Designing a minibinder against a bacterial nitrile hydratase alpha domain protein

This site confronts a binder with mixed chemistry on a surface made mostly of loops. Glutamates, basic side chains and exposed backbone lie among methionines and other nonpolar residues, so covering the greasy parts risks taking water away from polar groups that then need new partners. The target is a bacterial nitrile hydratase alpha/thiocyanate hydrolase gamma domain-containing protein, and the minibinder has 76 residues. Every complex described here is a model, and every binding outcome is predicted from those models rather than measured.

Target sequence: MMDMDALRRSIADRLSAGLQTEVWPRAETSEEVNAIVNRLQLEAGDDLDKKLIIAGFTDHTIEAEGMPQPCETCMYYKVHARCCDLPELMLPVEPAWSCRLWRI

Starting binder: SEKRRKILRLNYDLHKELRDIYGLDVDDWRVNVIFNDDGSVEFEFSLPSDIPEEILKKVDERRDYYFSLIEAVLNQ

Backbone model:
Amino acid sequence: MMDMDALRRSIADRLSAGLQTEVWPRAETSEEVNAIVNRLQLEAGDDLDKKLIIAGFTDHTIEAEGMPQPCETCMYYKVHARCCDLPELMLPVEPAWSCRLWRI
Amino acid sequence: SEKRRKILRLNYDLHKELRDIYGLDVDDWRVNVIFNDDGSVEFEFSLPSDIPEEILKKVDERRDYYFSLIEAVLNQ
């Protein structure tokens, strides 16, 4: 599947259908982010569901520590492509989604 | 922690200022606060190389302002 819009819809459908993802805990330090990234490398690879589960994707914004953490403010978010460009993810997303690797 | 919250808010406000007032394309910049397990905080700041010099001066002044506030929080 090379159509990014179709992939974005597929992800949305999986999340809205109730795919249980590891939303908590949120990564707070570089070491915590790196640990989750290592899990993505070792356990998910190209498996879409495992990427979503391990990264803790949600189809809505999560608020933690008094700060909303949507994809649109994340350092890995690319505004023009509407995608996450973290190498271990590289997924189309929506601005209001969230994952536990959020950083600004 | 309270310090972490304050620092995240300050960097968020810097992002908003750069995007909303100076019209900088967020895809081409790095304006990040990096928290480490040992409690240290690192800053990453880089802008696209083609920014007009007058805009760059103003952005650098705003960066220095926000970074001084972040350092004050760290020293509390």

The binder lays its first helix against target Glu65, Met67 and Ile104. A loop meets target Lys78, Val79 and His80, and the first strand hydrogen-bonds to the backbone of target Ile104 and Ser30. Each round edits the template, meaning the best design so far, and edits are kept only if the variant ranks better.

Round 1 makes p.Asp25Tyr, and predicted binding is far weaker. Asp25, in the binder's loop, hydrogen-bonds to target His80, whereas tyrosine finds no steady contact. The bulky ring probably cannot place an acceptor where the short carboxylate does.

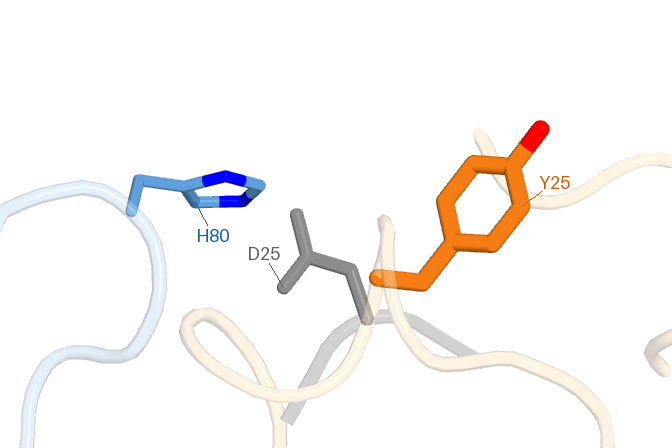
The p.Asp25Tyr edit beside target His80, with the old side chain gray, the new one orange and target residues blue. Only one of the repeated predictions is pictured each time, with dashes for its possible hydrogen bonds; the text goes by what most predictions agree on, which may be fewer bonds.

In round 2, p.Asp37Glu with p.Glu44Asn ranks far worse. Lengthening binder loop residue 37 loses its hydrogen bond to target Thr29 while leaving a negative charge near target Glu31. Binder position 44, on the second strand, gives up a marginal contact with target Met75, and binder Arg5 comes off target Glu65. Either edit could be responsible.

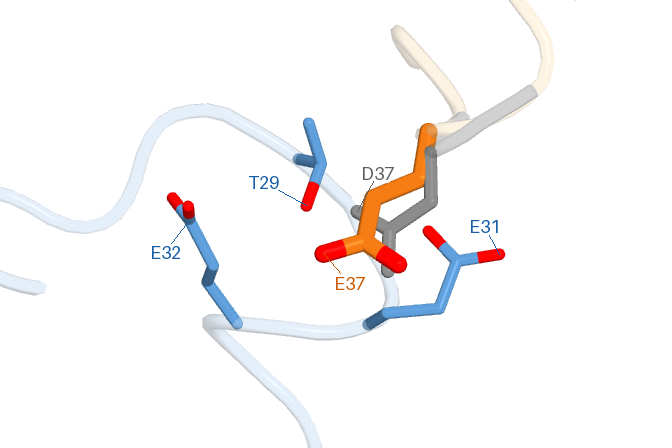
The p.Asp37Glu edit with target Thr29, Glu31 and Glu32.

Round 3 pairs p.Asn11Gln with p.Ile34Glu and is predicted to be very damaging. In the template, helix residue Asn11 hydrogen-bonds to the backbone of target Ile104, and strand residue Ile34 grazes target Ser30 and Arg103. The variant cannot be placed reliably, so its contacts offer no explanation.

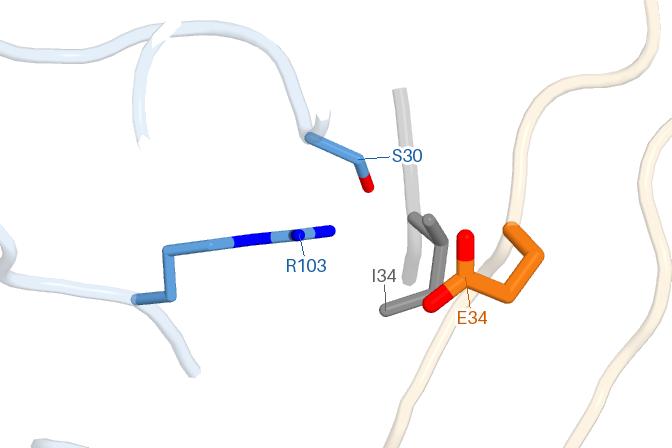
The p.Ile34Glu edit with target Ser30 and Arg103.

Round 4, p.Ser1Tyr plus p.Asp37Asn, ranks much worse. Binder Asn37 keeps the hydrogen bonds to target Thr29 and Glu31 and sheds an apparently unfavorable charge, while the binder's first residue loses only a faint touch on target Glu65. These contacts do not account for the drop.

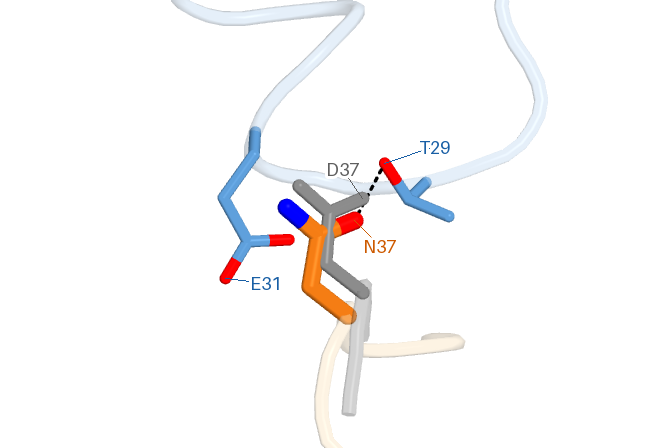
The p.Asp37Asn edit with target Thr29 and Glu31.

With p.Arg4Met and p.Val26Phe in round 5, predicted binding is weaker. Binder Arg4 forms a salt bridge with target Glu65 and hydrogen-bonds to the backbone of target Glu28; methionine can do neither. In the binder's loop, Phe26 only skims target Val79, against which valine packs. New contacts elsewhere, including binder Tyr12 on target Trp102, apparently fail to compensate.

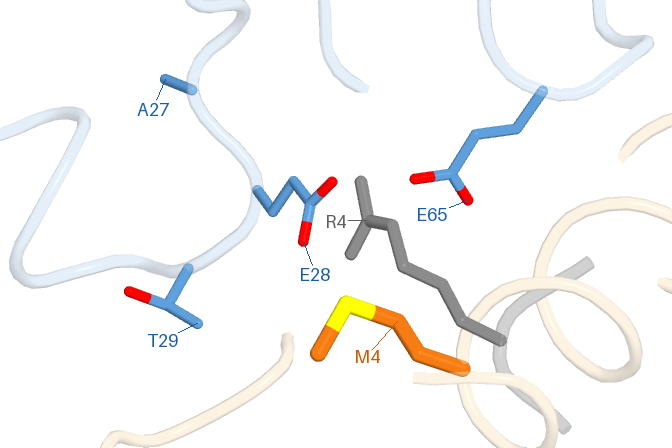
The p.Arg4Met edit with target Ala27, Glu28, Thr29 and Glu65.

Round 6 combines p.Asp25Thr and p.Asp27Glu, and ranks far worse. Binder Asp27 normally nestles against target Lys78, Val79 and His80, hydrogen-bonding to the backbone of the latter two. Changing both loop aspartates leaves no trustworthy pose, perhaps because their hydrogen bonds depend on exact reach.

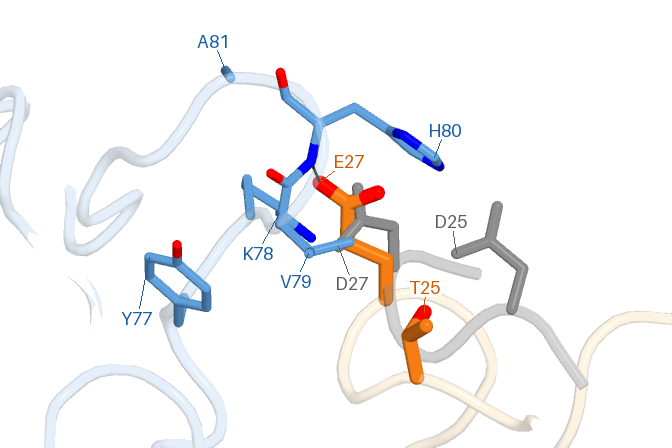
The p.Asp27Glu and p.Asp25Thr edits beside target Tyr77 through Ala81.

In round 7, p.Asp27Gln and p.Phe35Leu are predicted to be severely damaging. The pair alters both that loop contact and binder Phe35, which rests on target Thr29 and makes a backbone hydrogen bond with target Ser30. The resulting complex is too uncertain to say which change matters more.

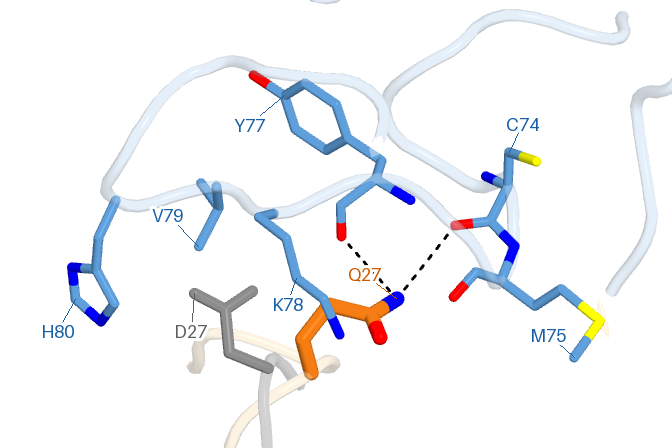
The p.Asp27Gln edit with target Met75, Lys78, Val79 and His80.

Round 8 brings p.Val33Ile and p.Asp37Lys, and predicted binding is stronger. Binder Ile33 preserves the backbone hydrogen bond to target Ile104. Binder Lys37 loses the bond to target Thr29 but keeps its backbone bond to target Glu31, and binder Asn36 gains one to target Ser30. A positive charge near target Glu31 and Glu32 plausibly helps, though neither edit is tested alone. Both enter the template.

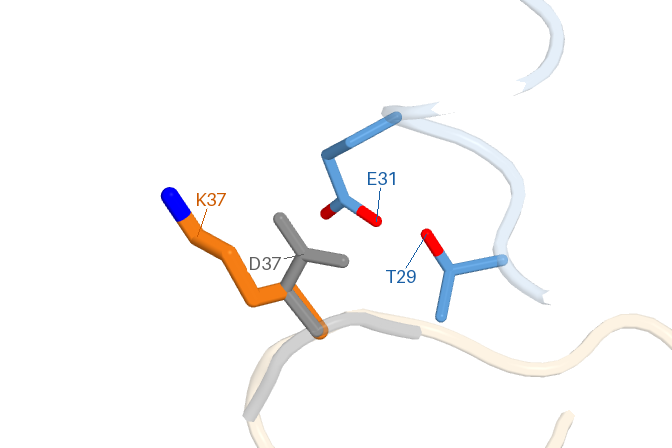
The p.Asp37Lys edit with target Thr29 and Glu31.

Round 9, p.Tyr12Arg with p.Ile34Asp, ranks better. On the binder's helix, Arg12 still lies against target Met67 and Ile104, though no longer Thr73, and on its strand Asp34 gains a salt bridge to target Arg103. Binder Arg5 and Asn36 lose their contacts with target Glu65 and Ser30, respectively. The credit cannot be divided, and both edits carry forward.

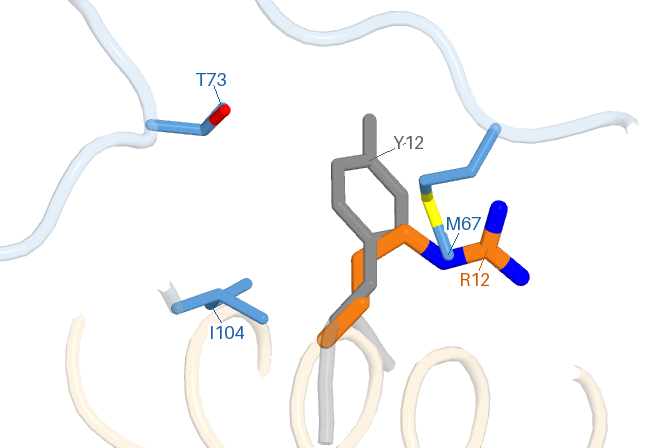
The p.Tyr12Arg edit with target Met67, Thr73 and Ile104.

In round 10, p.Asp25Tyr and p.Lys37Arg weaken predicted binding. Binder Arg37 meets target Glu31 just as lysine does, while binder Tyr25 again abandons target His80. Given round 1, the tyrosine is the likelier cause.

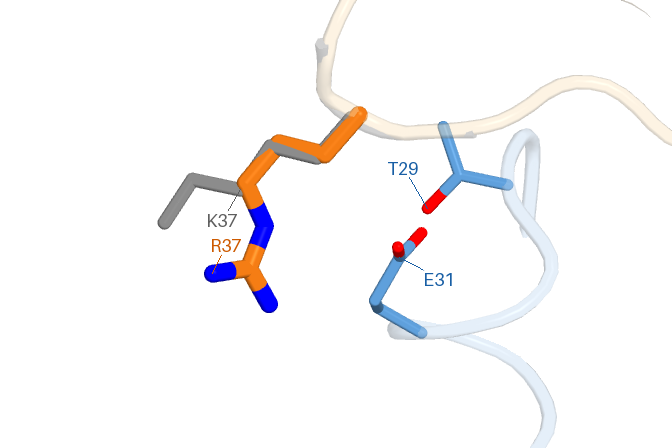
The p.Lys37Arg edit with target Thr29 and Glu31.

Round 11 makes p.Arg9Ser and p.Asp27Asn, and the variant ranks far worse. Binder Ser9 scarcely reaches target Met67, where arginine packs. Binder Asn27 retains only packing against target Lys78, with its hydrogen bonds gone, suggesting that an amide is a poor substitute for a carboxylate facing this backbone. Binder Asp25 also loses its bond to target His80, and binder Arg4 its salt bridge to target Glu65.

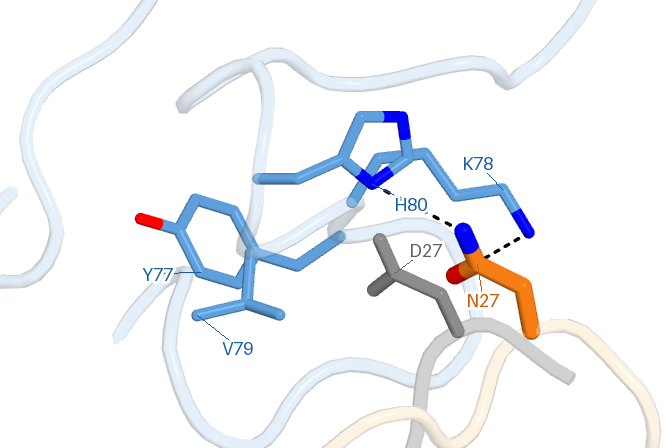
The p.Asp27Asn edit with target Tyr77, Lys78, Val79 and His80.

For p.His15Val with p.Arg30Leu, in round 12, predicted binding is much weaker. The template rests helix residue His15 on target Ile104 and strand residue Arg30 on target Met75. Shorter aliphatic side chains may not reach those partners, but there is no dependable pose in which to check.

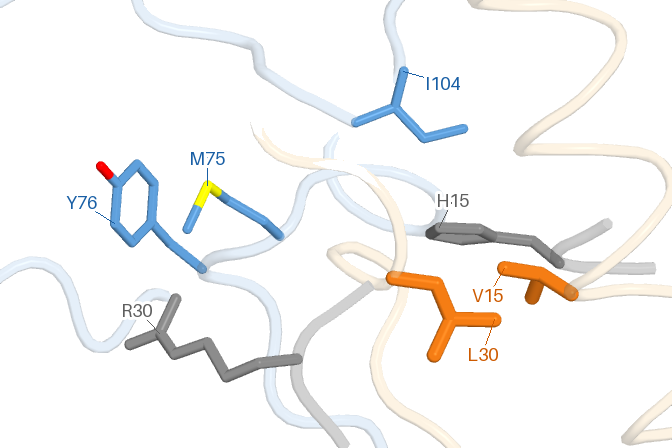
The p.Arg30Leu and p.His15Val edits, laid onto the template's pose, with target Met75, Tyr76 and Ile104.

Round 13 tries p.Leu8Thr, which ranks worse. Binder Leu8, in the first helix, only brushes target Met67 and Ile104, whereas threonine packs against target Met67 and Trp102. The contacts therefore do not explain the result; threonine's polarity or its lower helix propensity might.

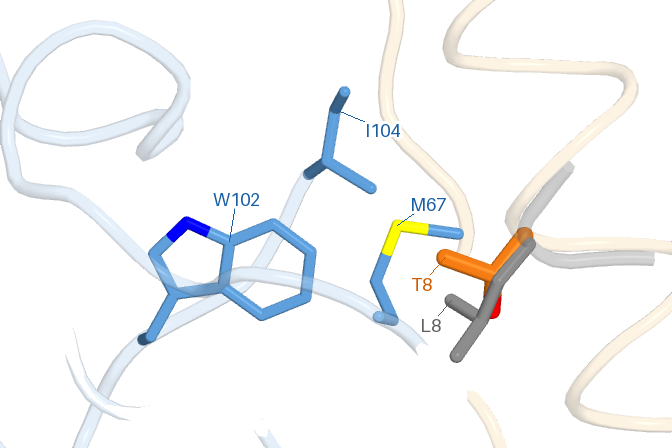
The p.Leu8Thr edit with target Met67, Trp102 and Ile104.

Round 14 joins p.Ile33Asp to p.Phe35His and is predicted to be highly damaging. Both binder positions hold the target through backbone hydrogen bonds, to Ile104 and Ser30 respectively. No reliable complex emerges. Replacing two hydrophobic side chains with polar ones may unsettle the strand that presents those bonds.

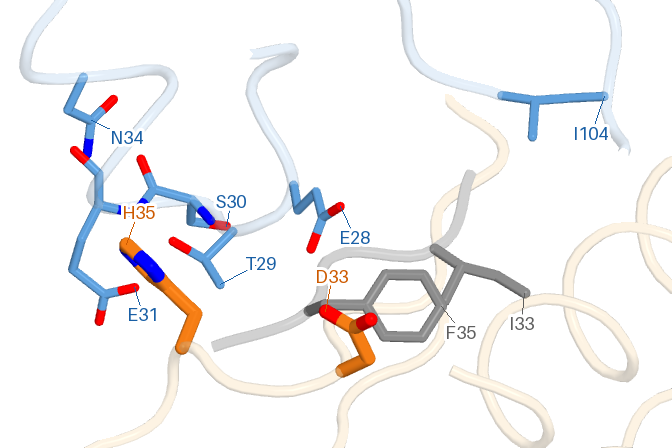
The p.Phe35His and p.Ile33Asp edits, laid onto the template's pose, with target Glu28 through Glu31, Asn34 and Ile104.

In round 15, p.Asp34Leu strengthens predicted binding. Binder residue 34 trades its salt bridge with target Arg103 for packing against the same residue. Arginine offers a hydrocarbon stem as well as a charge, and leucine may exploit it without the cost of dehydrating a carboxylate. Leu34 joins the template.

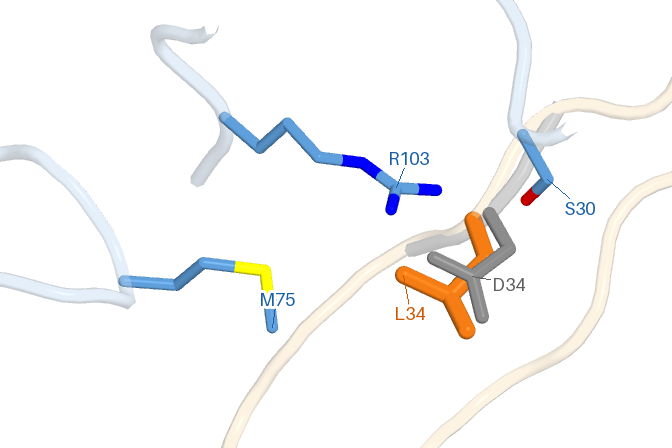
The p.Asp34Leu edit with target Ser30, Met75 and Arg103.

Round 16, p.Leu8Met with p.Leu34Asp, ranks far worse. Binder Met8 adds target Met67 to the Trp102 contact that leucine now makes, but binder Asp34 leaves target Arg103, and binder Asn11 loses its bond to target Ile104. Undoing the previous round probably explains part of the decline; methionine's share is unknown.

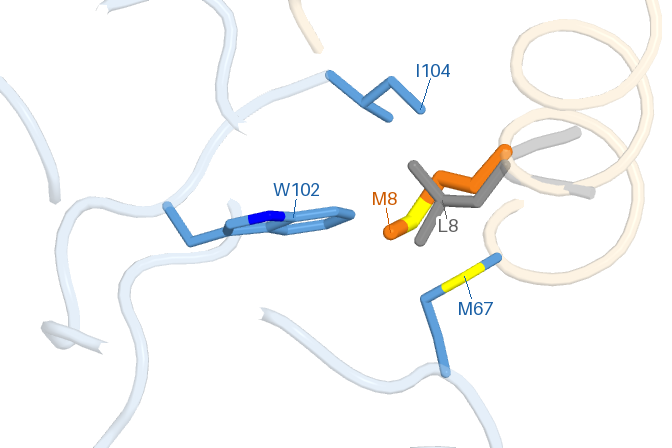
The p.Leu8Met edit with target Met67, Trp102 and Ile104.

Round 17 makes p.Asp27Glu alone, and predicted binding is weaker. Binder Glu27 still hydrogen-bonds to the backbone of target Val79 and His80, but loses its own backbone bond to target Lys78 and its packing against Val79. With charge unchanged, the extra methylene seems to spoil the loop's fit.

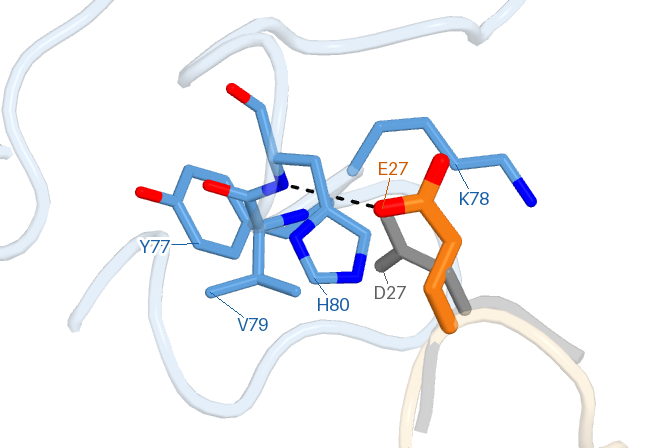
The p.Asp27Glu edit with target Tyr77, Lys78, Val79 and His80.

In round 18, p.Asn32His and p.Leu34Asp rank worse. On the binder's strand, His32 keeps asparagine's contact with target Met75 and adds hydrogen bonds to target Arg103 and Ile104, while Asp34 restores the salt bridge to Arg103. These polar gains may not repay the loss of leucine, though histidine's own effect is not isolated.

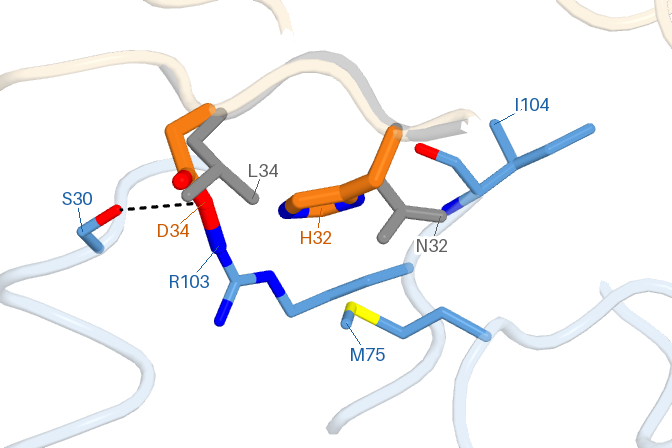
The p.Asn32His and p.Leu34Asp edits with target Ser30, Met75, Arg103 and Ile104.

Round 19 tries p.Ile33Ala, which is predicted to be tolerated and ranks about level. Binder Ala33 keeps the backbone hydrogen bond to target Ile104, and binder Asn32 gains packing there. Side-chain bulk seems to matter little to this backbone contact. The template keeps Ile33.

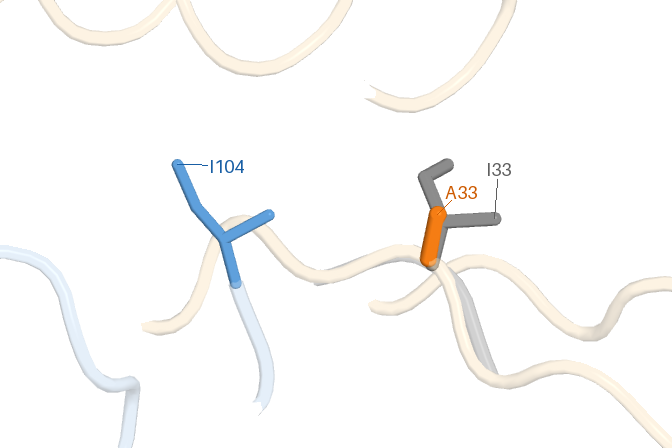
The p.Ile33Ala edit with target Ile104.

The best design overall comes from round 15. Relative to the start it carries p.Tyr12Arg, p.Val33Ile, p.Ile34Leu and p.Asp37Lys, and it ranks far better, with a confidently modeled interface.

Final binder: SEKRRKILRLNRDLHKELRDIYGLDVDDWRVNILFNKDGSVEFEFSLPSDIPEEILKKVDERRDYYFSLIEAVLNQ

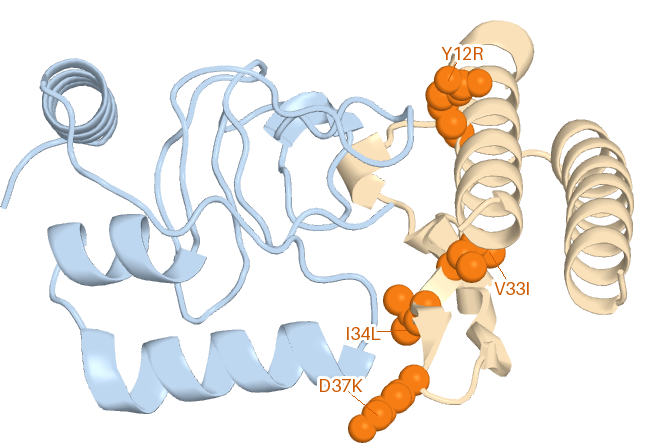
The whole final complex, with the target pale blue, the binder pale orange and side chains that differ from the start as orange spheres.

The predictions favor, most clearly, short carboxylates at binder positions 25 and 27, facing target Lys78 through His80. Tyrosine at 25 and glutamate at 27 each rank worse alone, and variants with amides at 27 fare badly. Along the binder's strand, they favor intact backbone bonds from positions 33 and 35 to target Ile104 and Ser30, with leucine rather than aspartate at 34 against target Arg103. Binder position 33 accepts alanine or isoleucine, but making 33 and 35 polar together is best avoided, as is threonine in place of binder Leu8.

On the less certain evidence of paired edits, the predictions also favor binder Arg4 by target Glu65, binder Arg12 on target Met67, binder Asn11 and His15 at target Ile104, and binder Lys37 beside target Glu31. Across this site, a side chain's length and fit appear to be a better guide to predicted binding than simply adding hydrogen bonds or salt bridges.